A nanobody against a Streptomyces winged helix-turn-helix protein

The starting design was a nanobody seated against a helix and the neighbouring loop and strand of a winged helix-turn-helix domain-containing protein from Streptomyces. All structures and outcomes here are computed predictions, untested by experiment.

Target: SVGVSSTVRPPLRYGDLELDETTYSVHRAGRTVELTPTEYALLRFLVRNAGRTVPKEQLLRHVWQYEHTPPESTVVETYISYLRRKLAALGPPLITTRRGVGYGLA

Starting nanobody: QVQLQESGGGLVQPGGSLRLSCAASGSLSGIDFMGWYRQPPGKQREWVATILTSGITNYADSVKGRFAISRDNAKNTVYLQMNDLKPEDTAVYYCNAYTKKGESWGQGTQVTVSS

This is the structural model for those sequences.
């Protein structure tokens, strides 16, 4: 139908999370989660890859647009920590770490 | 790395109480929050409670109102006060900590609520 276009973005859902891709708002169990643009992009990528463990290198490439992993970079770990704390304030811990492999959703 | 040691498990009658302890040691900087999970016999591990460094707490619906999580910062210890215990609460209880480097887990402590 004509109503389906590149500007129409259905909300992303994962359990009690809802991400509105038009307004960039996030809710967990109906309550607002205040995210920075980078935190939103990270969460969105994890939600789009739900059911998989996402390697750090893939997160760097897709969320931060890095072609190569910097040797000492801790940006992924830092933003995962920010997301974890904000989400855990509203419900069960959601983001998992598989050491040496990457990150996913519970 | 963070090391976690649970204690306080045991056998208790329905309606009774227990307090579990989780002492954290090692590299304590960078802990985002701590919590408790449990694994009932023959079932998957399930979340019980979380306490953030800010003091915010959250509980699974099945334990809300009966269990209380708390933290003693001077002792680097998190507690789970379990009241009005039921046979369904029988499980191995695991303490965990979420850090920037990943998740750390204790070895678990057995809680058995006899019917």
């Amino acid at each position: 139908s004509v109503g389906v276009s590149s500007t129409v973005r259905p909300p992303l859902r994962y359990g009690d999370l809802e991400l509105d891709e038009t307004t960039y708002s996030v809710h967990r169990a109906g309550r607002t989660v205040e995210l920075t643009p980078t935190e939103y992009a990270l969460l969105r990528f994890l939600v789009r890859n739900a059911g998989r463990t996402v390697p750090k290198e893939q997160l760097l490439r897709h969320v931060w647009q890095y072609e190569h992993t910097p040797p000492e970079s801790t940006v992924v770990e830092t933003y995962i920590s920010y997301l974890r704390r904000k989400l855990a304030a509203l419900g069960p811990p959601l983001i998992t770490t598989r050491r040496g492999v990457g990150y996913g959703l519970a | 790395q963070v090391q976690l040691q649970e204690s306080g498990g045991g056998l208790v009658q329905p309606g009774g109480s227990l307090r579990l302890s989780c002492a954290a040691s090692g590299s304590l900087s960078g802990i985002d929050f701590m919590g408790w999970y449990r694994q009932p016999p023959g079932k998957q591990r399930e979340w019980v409670a979380t306490i953030l460094t800010s003091g915010i707490t959250n509980y699974a619906d099945s334990v809300k109102g009966r269990f209380a999580i708390s933290r003693d910062n001077a002792k680097n210890t998190v507690y789970l006060q379990m009241n009005d215990l039921k046979p369904e609460d029988t499980a191995v209880y695991y303490c965990n900590a979420y850090t920037k480097k990943g998740e750390s887990w204790g070895q678990g402590t057995q809680v058995t609520v006899s019917s």

Numbering runs sequentially along each chain, without an antibody scheme. In CDR1, Asp32 hydrogen-bonded to target Ser81 and formed a salt bridge with Arg85, while Phe33 lay against target Arg84, Ala88 and Pro93. Framework Trp47 covered target Pro92 and Pro93, and CDR2's Leu52, Ile56 and Asn58 gathered around target Ala88 and Ala89. In CDR3, Tyr98 met target Arg84 and Pro93, Lys100 touched target Ser81, and Glu103 engaged target Arg84 and the Thr97 backbone. Each mutant was compared with the best design so far, the parent sequence.

My guess from the modelling was that Asn58→Leu with Lys101→Asp greatly weakened binding. Leu58 rested on target Ala89 and Leu90 but could not replace asparagine's hydrogen bonds to the Ala88 and Ala89 backbone. Asp101, like the lysine, only grazed the target. Either mutation could have been responsible.

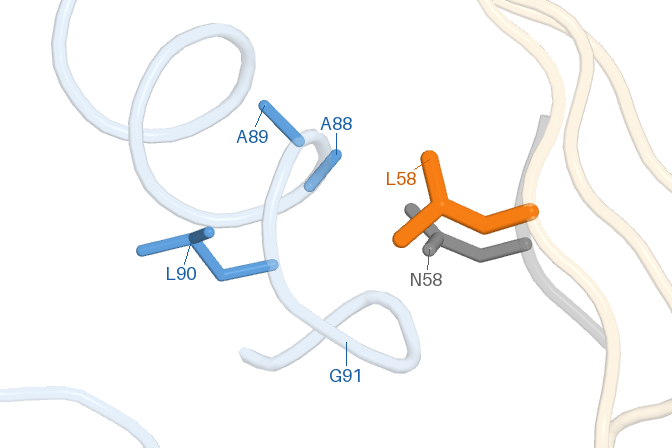
Asn58→Leu beside target Ala88, Ala89 and Leu90, with the old side chain gray, the new one orange and target residues blue. Each close-up shows one of several predicted models, with close polar atoms joined by dashes; the text goes by what most predictions agree on, which may be fewer bonds.

I flagged Phe33→Leu with Gly102→Glu as predicted to bind more tightly than the parent sequence. The smaller Leu33 kept only target Arg84, while Glu102 gained a salt bridge to target Arg99. The binder's Thr99 backbone now hydrogen-bonded to target Arg84, which lost its salt bridge with binder Glu103. The new charge pair and a reseating on the helix may both have helped, and both mutations were carried forward.

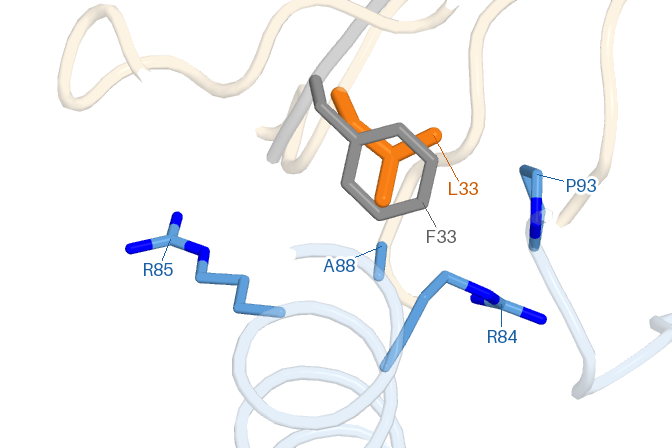
Phe33→Leu with target Arg84, Arg85, Ala88 and Pro93.

The Ile31→Leu and Thr53→Ala mutations seemed to hurt predicted binding. Position 31 had no lasting contact either way, and position 53 gave up only a glancing touch on target Arg85. The cost may have been indirect, since binder Asp32 lost its hydrogen bond to target Ser81.

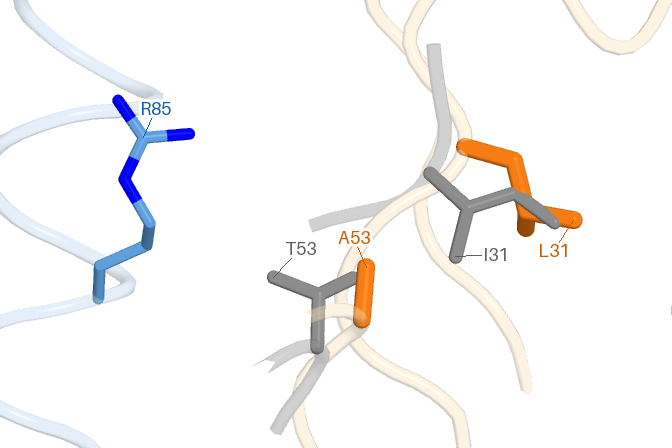
Thr53→Ala and Ile31→Leu with target Arg85.

The mutant carrying Asp32→Trp and Leu33→Tyr was predicted to have sharply lower affinity. It could not be placed reliably, so its contacts are unknown. Tryptophan cannot reproduce aspartate's salt bridge to target Arg85, and two adjacent bulky rings may have crowded the helix.

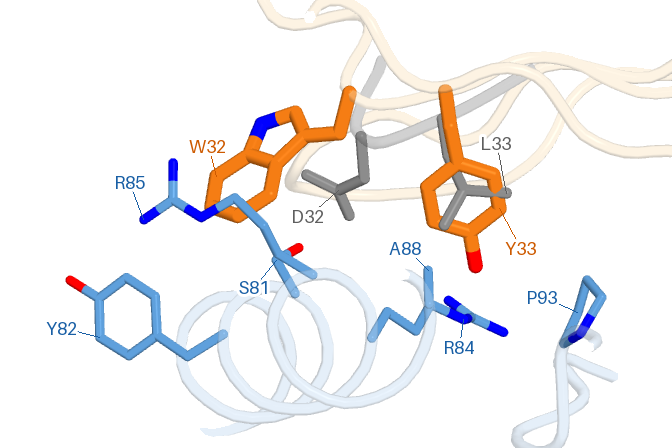
Asp32→Trp and Leu33→Tyr with target Ser81, Arg84, Arg85 and Pro93.

Leu33→Tyr with Tyr98→Glu left the modelled hold on the target much looser. No dependable binding arrangement emerged. The mutant lacked the ring at 98 that had lain on target Arg84 and Pro93, but I could not separate that mutation from the added bulk at 33.

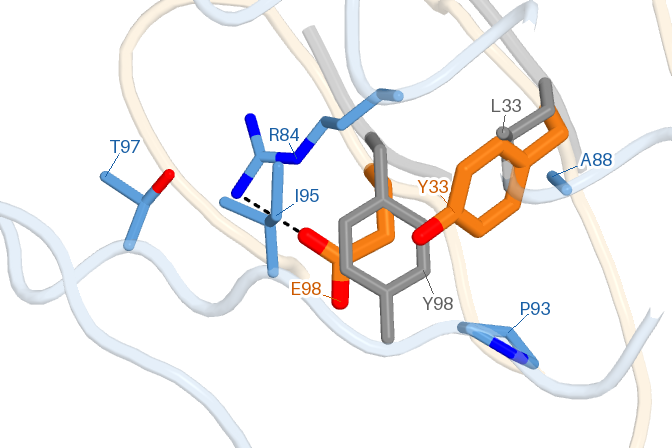
Leu33→Tyr and Tyr98→Glu with target Arg84, Ala88 and Pro93.

The short version for Leu33→Tyr with Thr50→Ser was much worse predicted binding. Tyr33 reached beyond target Arg84 to Ala88 and Pro93, while Ser50 lost a faint contact with that proline. Binder Leu52 came off target Arg85, and binder Ile56 off Ala89, suggesting that the ring gained its contacts at CDR2's expense.

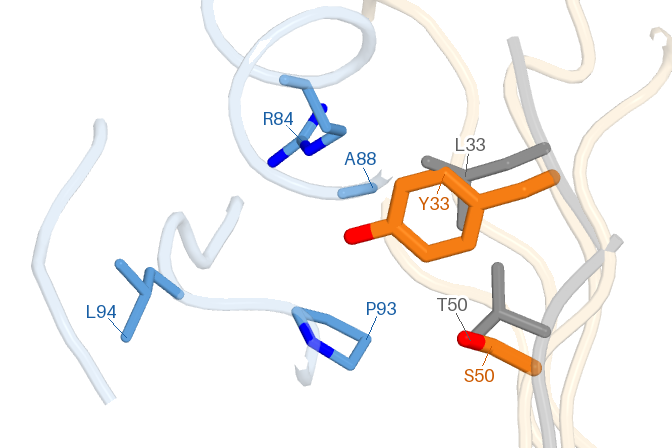
Leu33→Tyr and Thr50→Ser with target Arg84, Ala88 and Pro93.

My reading of Leu33→Phe with Thr53→Ser was that it weakened predicted binding. Phenylalanine recovered target Ala88 and Pro93, and binder Glu103 regained its salt bridge to target Arg84. However, the same Leu52 and Ile56 contacts disappeared from CDR2, and Ser53 no longer brushed target Arg85.

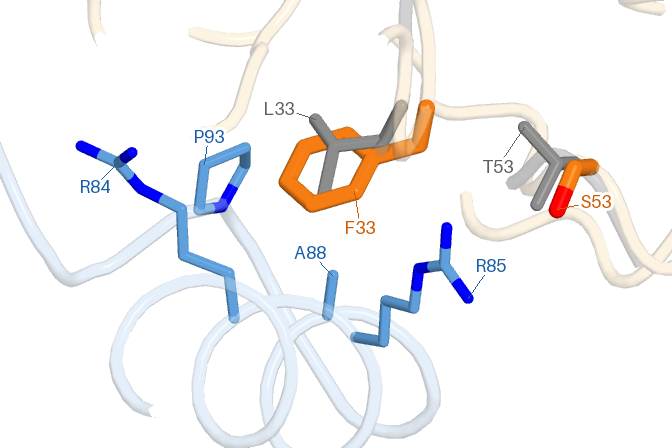
Leu33→Phe and Thr53→Ser with target Arg84, Arg85, Ala88 and Pro93.

I marked Asp32→Glu with Ile56→Thr as probably looser than the parent sequence in the model. The longer acid kept its hydrogen bond to target Ser81 but switched its salt bridge from Arg85 to Arg84. Binder Thr56 and Leu52 both lost target Ala89. Either the shifted charge or the thinner hydrophobic cover could explain the result.

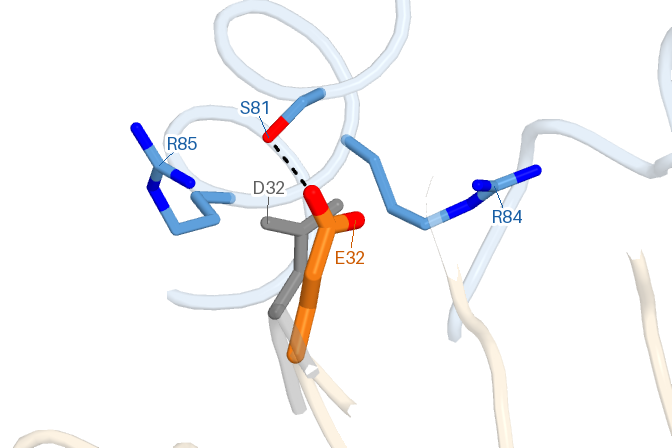
Asp32→Glu with target Ser81, Arg84 and Arg85.

Leu33→Met with Lys100→Met appeared to hurt computed binding. Met33 extended to target Ala88 and Pro93, much as the rings had. Met100 stayed against target Glu77 but lost Ser81 and the backbone hydrogen bond to target Tyr103 that lysine made in the parent sequence, so CDR3 may have been less well anchored.

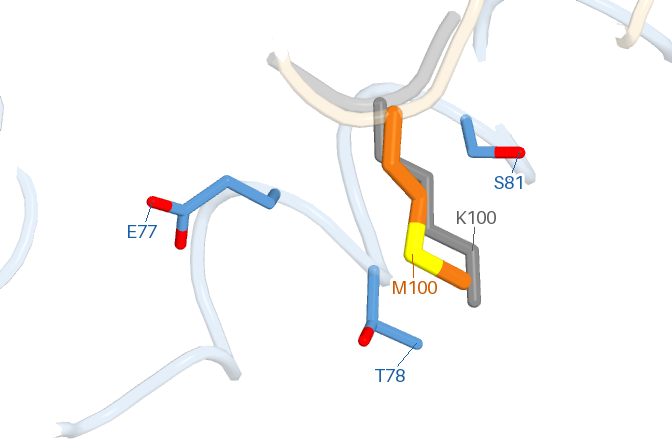
Lys100→Met with target Glu77, Thr78 and Ser81.

The mutant with Leu33→Phe and Thr99→Gly came out lower in predicted affinity. Phe33 again added target Ala88 and Pro93, and Gly99 preserved the backbone hydrogen bond to target Arg84. These contacts did not explain the decline, though glycine may have made the loop more flexible.

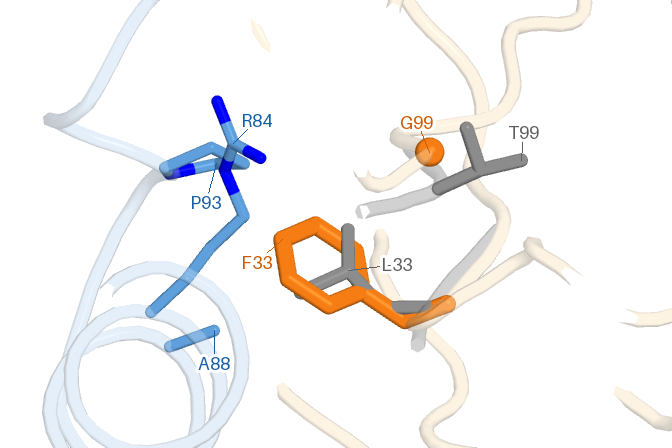
Leu33→Phe and Thr99→Gly with target Arg84, Ala88 and Pro93.

Asn58→Met with Glu102→Leu left the nanobody's predicted grip far looser, and its position on the target uncertain. The pair removed the side chains that hydrogen-bonded to the backbone of target Ala88 and Ala89 and paired with target Arg99. Losing both polar attachments at once may have been too much.

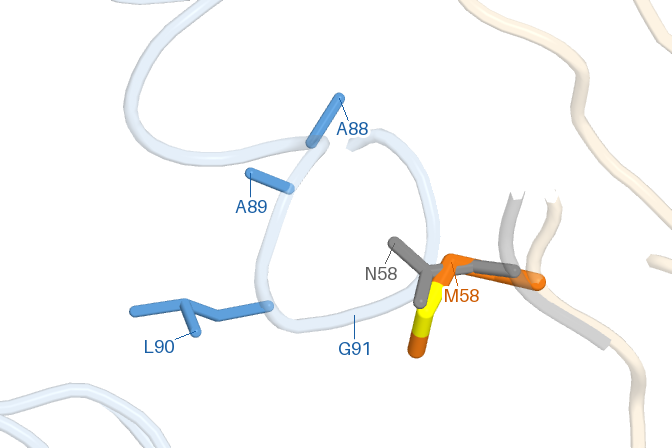
Asn58→Met with target Ala88, Ala89, Leu90 and Gly91.

For Ile56→Phe with Glu102→Leu, the prediction in brief was much worse binding. Phe56 simply took over isoleucine's contact with target Ala89. Leu102 still lay against target Arg99 but could not pair with its charge. I suspected the missing salt bridge, although the larger ring could also have contributed.

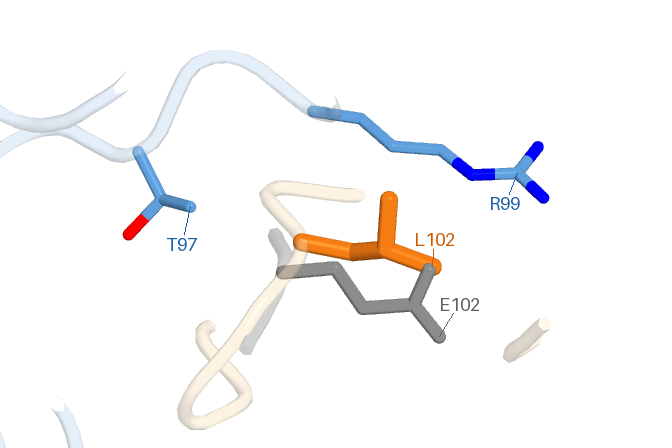
Glu102→Leu with target Thr97 and Arg99.

I took Leu33→Tyr with Leu52→Ile to weaken modelled binding severely. There was no trustworthy complex to inspect. Leu52 had fitted against target Arg85, Ala88 and Ala89, and a side chain branching closer to the backbone may have suited that surface poorly, especially alongside a tyrosine at 33.

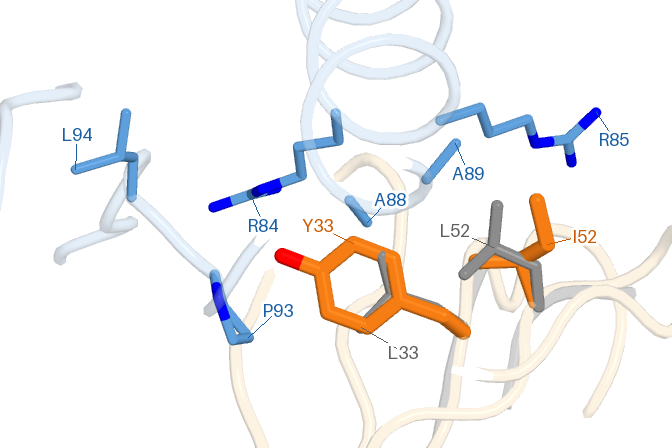
Leu33→Tyr and Leu52→Ile with target Arg84, Arg85, Ala88, Ala89 and Pro93.

I noted Leu33→Phe with Lys101→Arg as expected to bind more loosely than the parent sequence. Arg101 made a salt bridge to target Glu77, which lysine had only skimmed. Phe33 again reached target Ala88 and Pro93, while binder Leu52 and Glu103 lost packing against target Arg85 and Thr97, respectively. The extra charge pair apparently did not compensate.

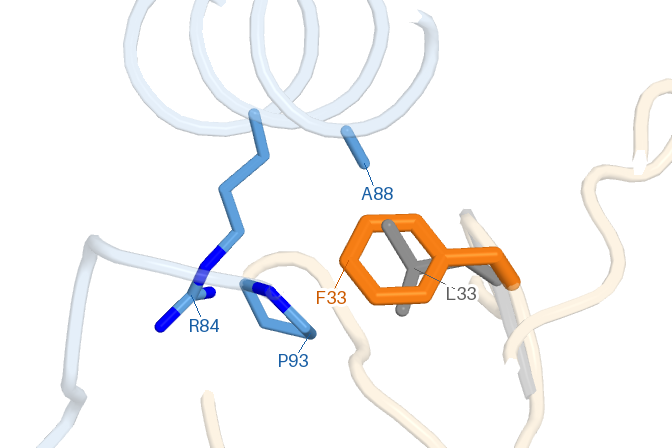
Leu33→Phe with target Arg84, Ala88 and Pro93.

Thr53→Ser with Tyr98→Glu seemed to hurt predicted binding badly. Position 53 remained marginal, while Glu98 gave up target Pro93 and formed a salt bridge with Arg84. Binder Glu103 lost its contacts with target Thr96 and Thr97, perhaps because another acid in CDR3 pushed it off the strand.

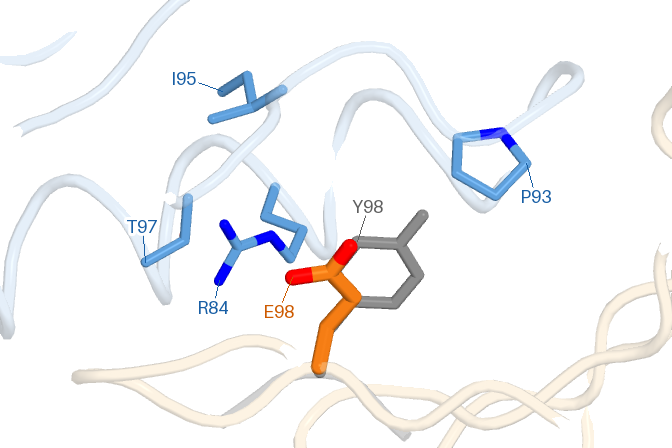
Tyr98→Glu with target Arg84, Pro93, Ile95 and Thr97.

The mutant combining Leu33→Arg and Leu52→Tyr was predicted to have far lower affinity. No convincing placement was found. Arginine would bring a positive charge beside target Arg84, and tyrosine may have been too large for leucine's place on target Arg85, Ala88 and Ala89.

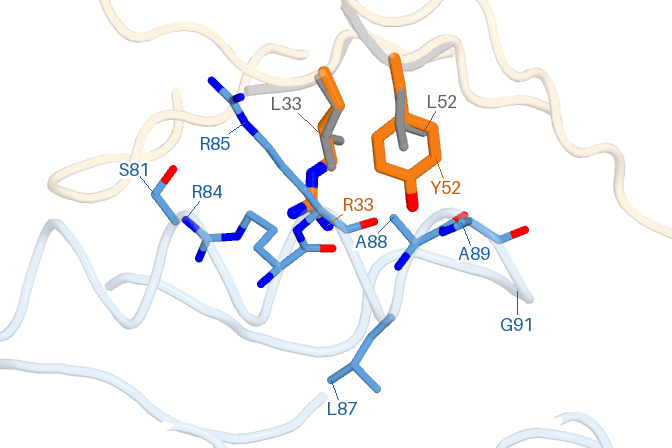
Leu52→Tyr and Leu33→Arg laid onto the earlier design's pose, with target Arg84, Arg85, Ala88 and Ala89.

Asn58→Thr with Tyr98→Ala left the computed hold on the target tighter. Thr58 exchanged hydrogen bonds to the target backbone for packing on Ala89, and Ala98 retained only target Arg84. Binder Asp32 gained a second salt bridge, to target Arg84, possibly because removing the ring made room. That may have outweighed binder Glu103's lost hydrogen bond to target Thr97 and binder Lys100's approach to the like-charged target Arg85. Both mutations entered the parent sequence.

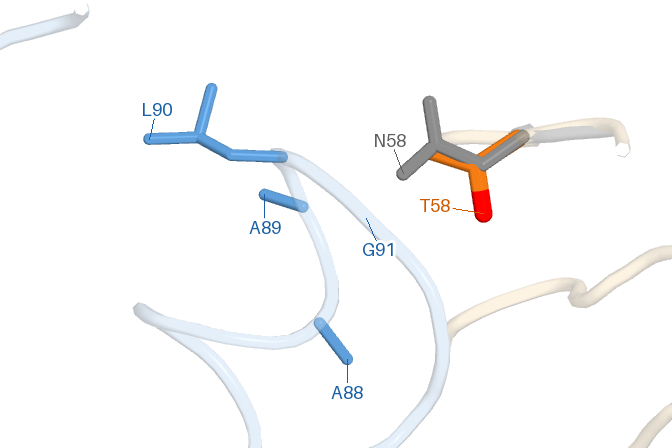
Asn58→Thr with target Ala88, Ala89, Leu90 and Gly91.

The short version for Thr99→Tyr with Lys100→Pro was better predicted binding, and both were kept. The backbone hydrogen bonds from these positions to target Arg84 and Tyr103 survived. Pro100 stayed on target Glu77, gave up Ser81 and removed the positive charge near Arg85. That arginine gained a hydrogen bond with the binder's Ile31 backbone and contact with binder Thr53. Less repulsion and a stiffer loop are plausible reasons, though neither mutation was tried alone.

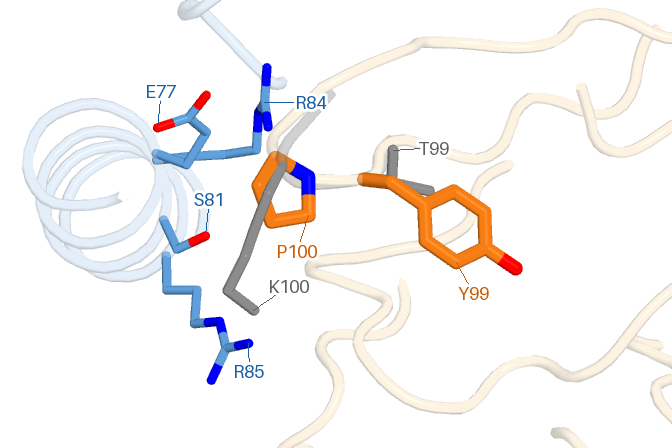
Lys100→Pro and Thr99→Tyr with target Glu77, Ser81, Arg84 and Arg85.

This mutant was the best overall, predicted to bind far better than the start through a confidently modelled interface. It carried Phe33→Leu, Asn58→Thr, Tyr98→Ala, Thr99→Tyr, Lys100→Pro and Gly102→Glu.

Final nanobody: QVQLQESGGGLVQPGGSLRLSCAASGSLSGIDLMGWYRQPPGKQREWVATILTSGITTYADSVKGRFAISRDNAKNTVYLQMNDLKPEDTAVYYCNAAYPKEESWGQGTQVTVSS

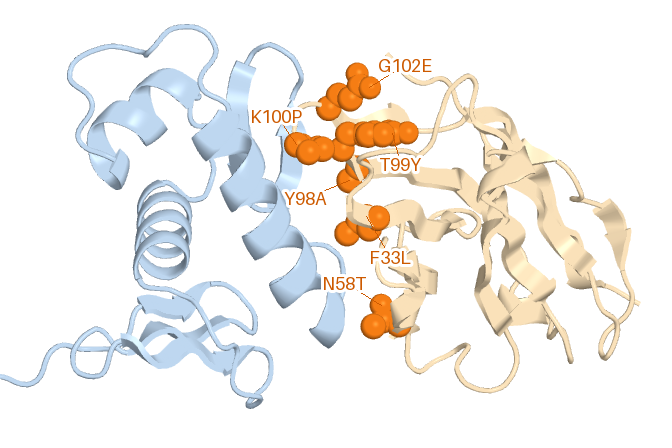
The final complex, with the target pale blue, the nanobody pale orange and side chains differing from the start as orange spheres.

Since mutations always came in pairs, each single-position preference remains an inference. The predictions favor acids placed to meet the target's arginines: binder Asp32 against Arg84 and Arg85, and binder Glu102 against Arg99. They favor hydrophobic cover from binder Leu33 on target Arg84 and Pro93, Leu52 on the target's Ala88 and Ala89, and Trp47 over its Gly91 to Pro93 loop, with compact residues at binder positions 58 and 98. In CDR3 they favor backbone hydrogen bonds from Tyr99 and an uncharged Pro100, with Glu103 reaching the backbone of target Thr97. They argue against aromatic or long side chains at binder position 33, glutamate at 98, leucine or methionine at 58, and replacing binder Asp32, Leu52 or Glu102.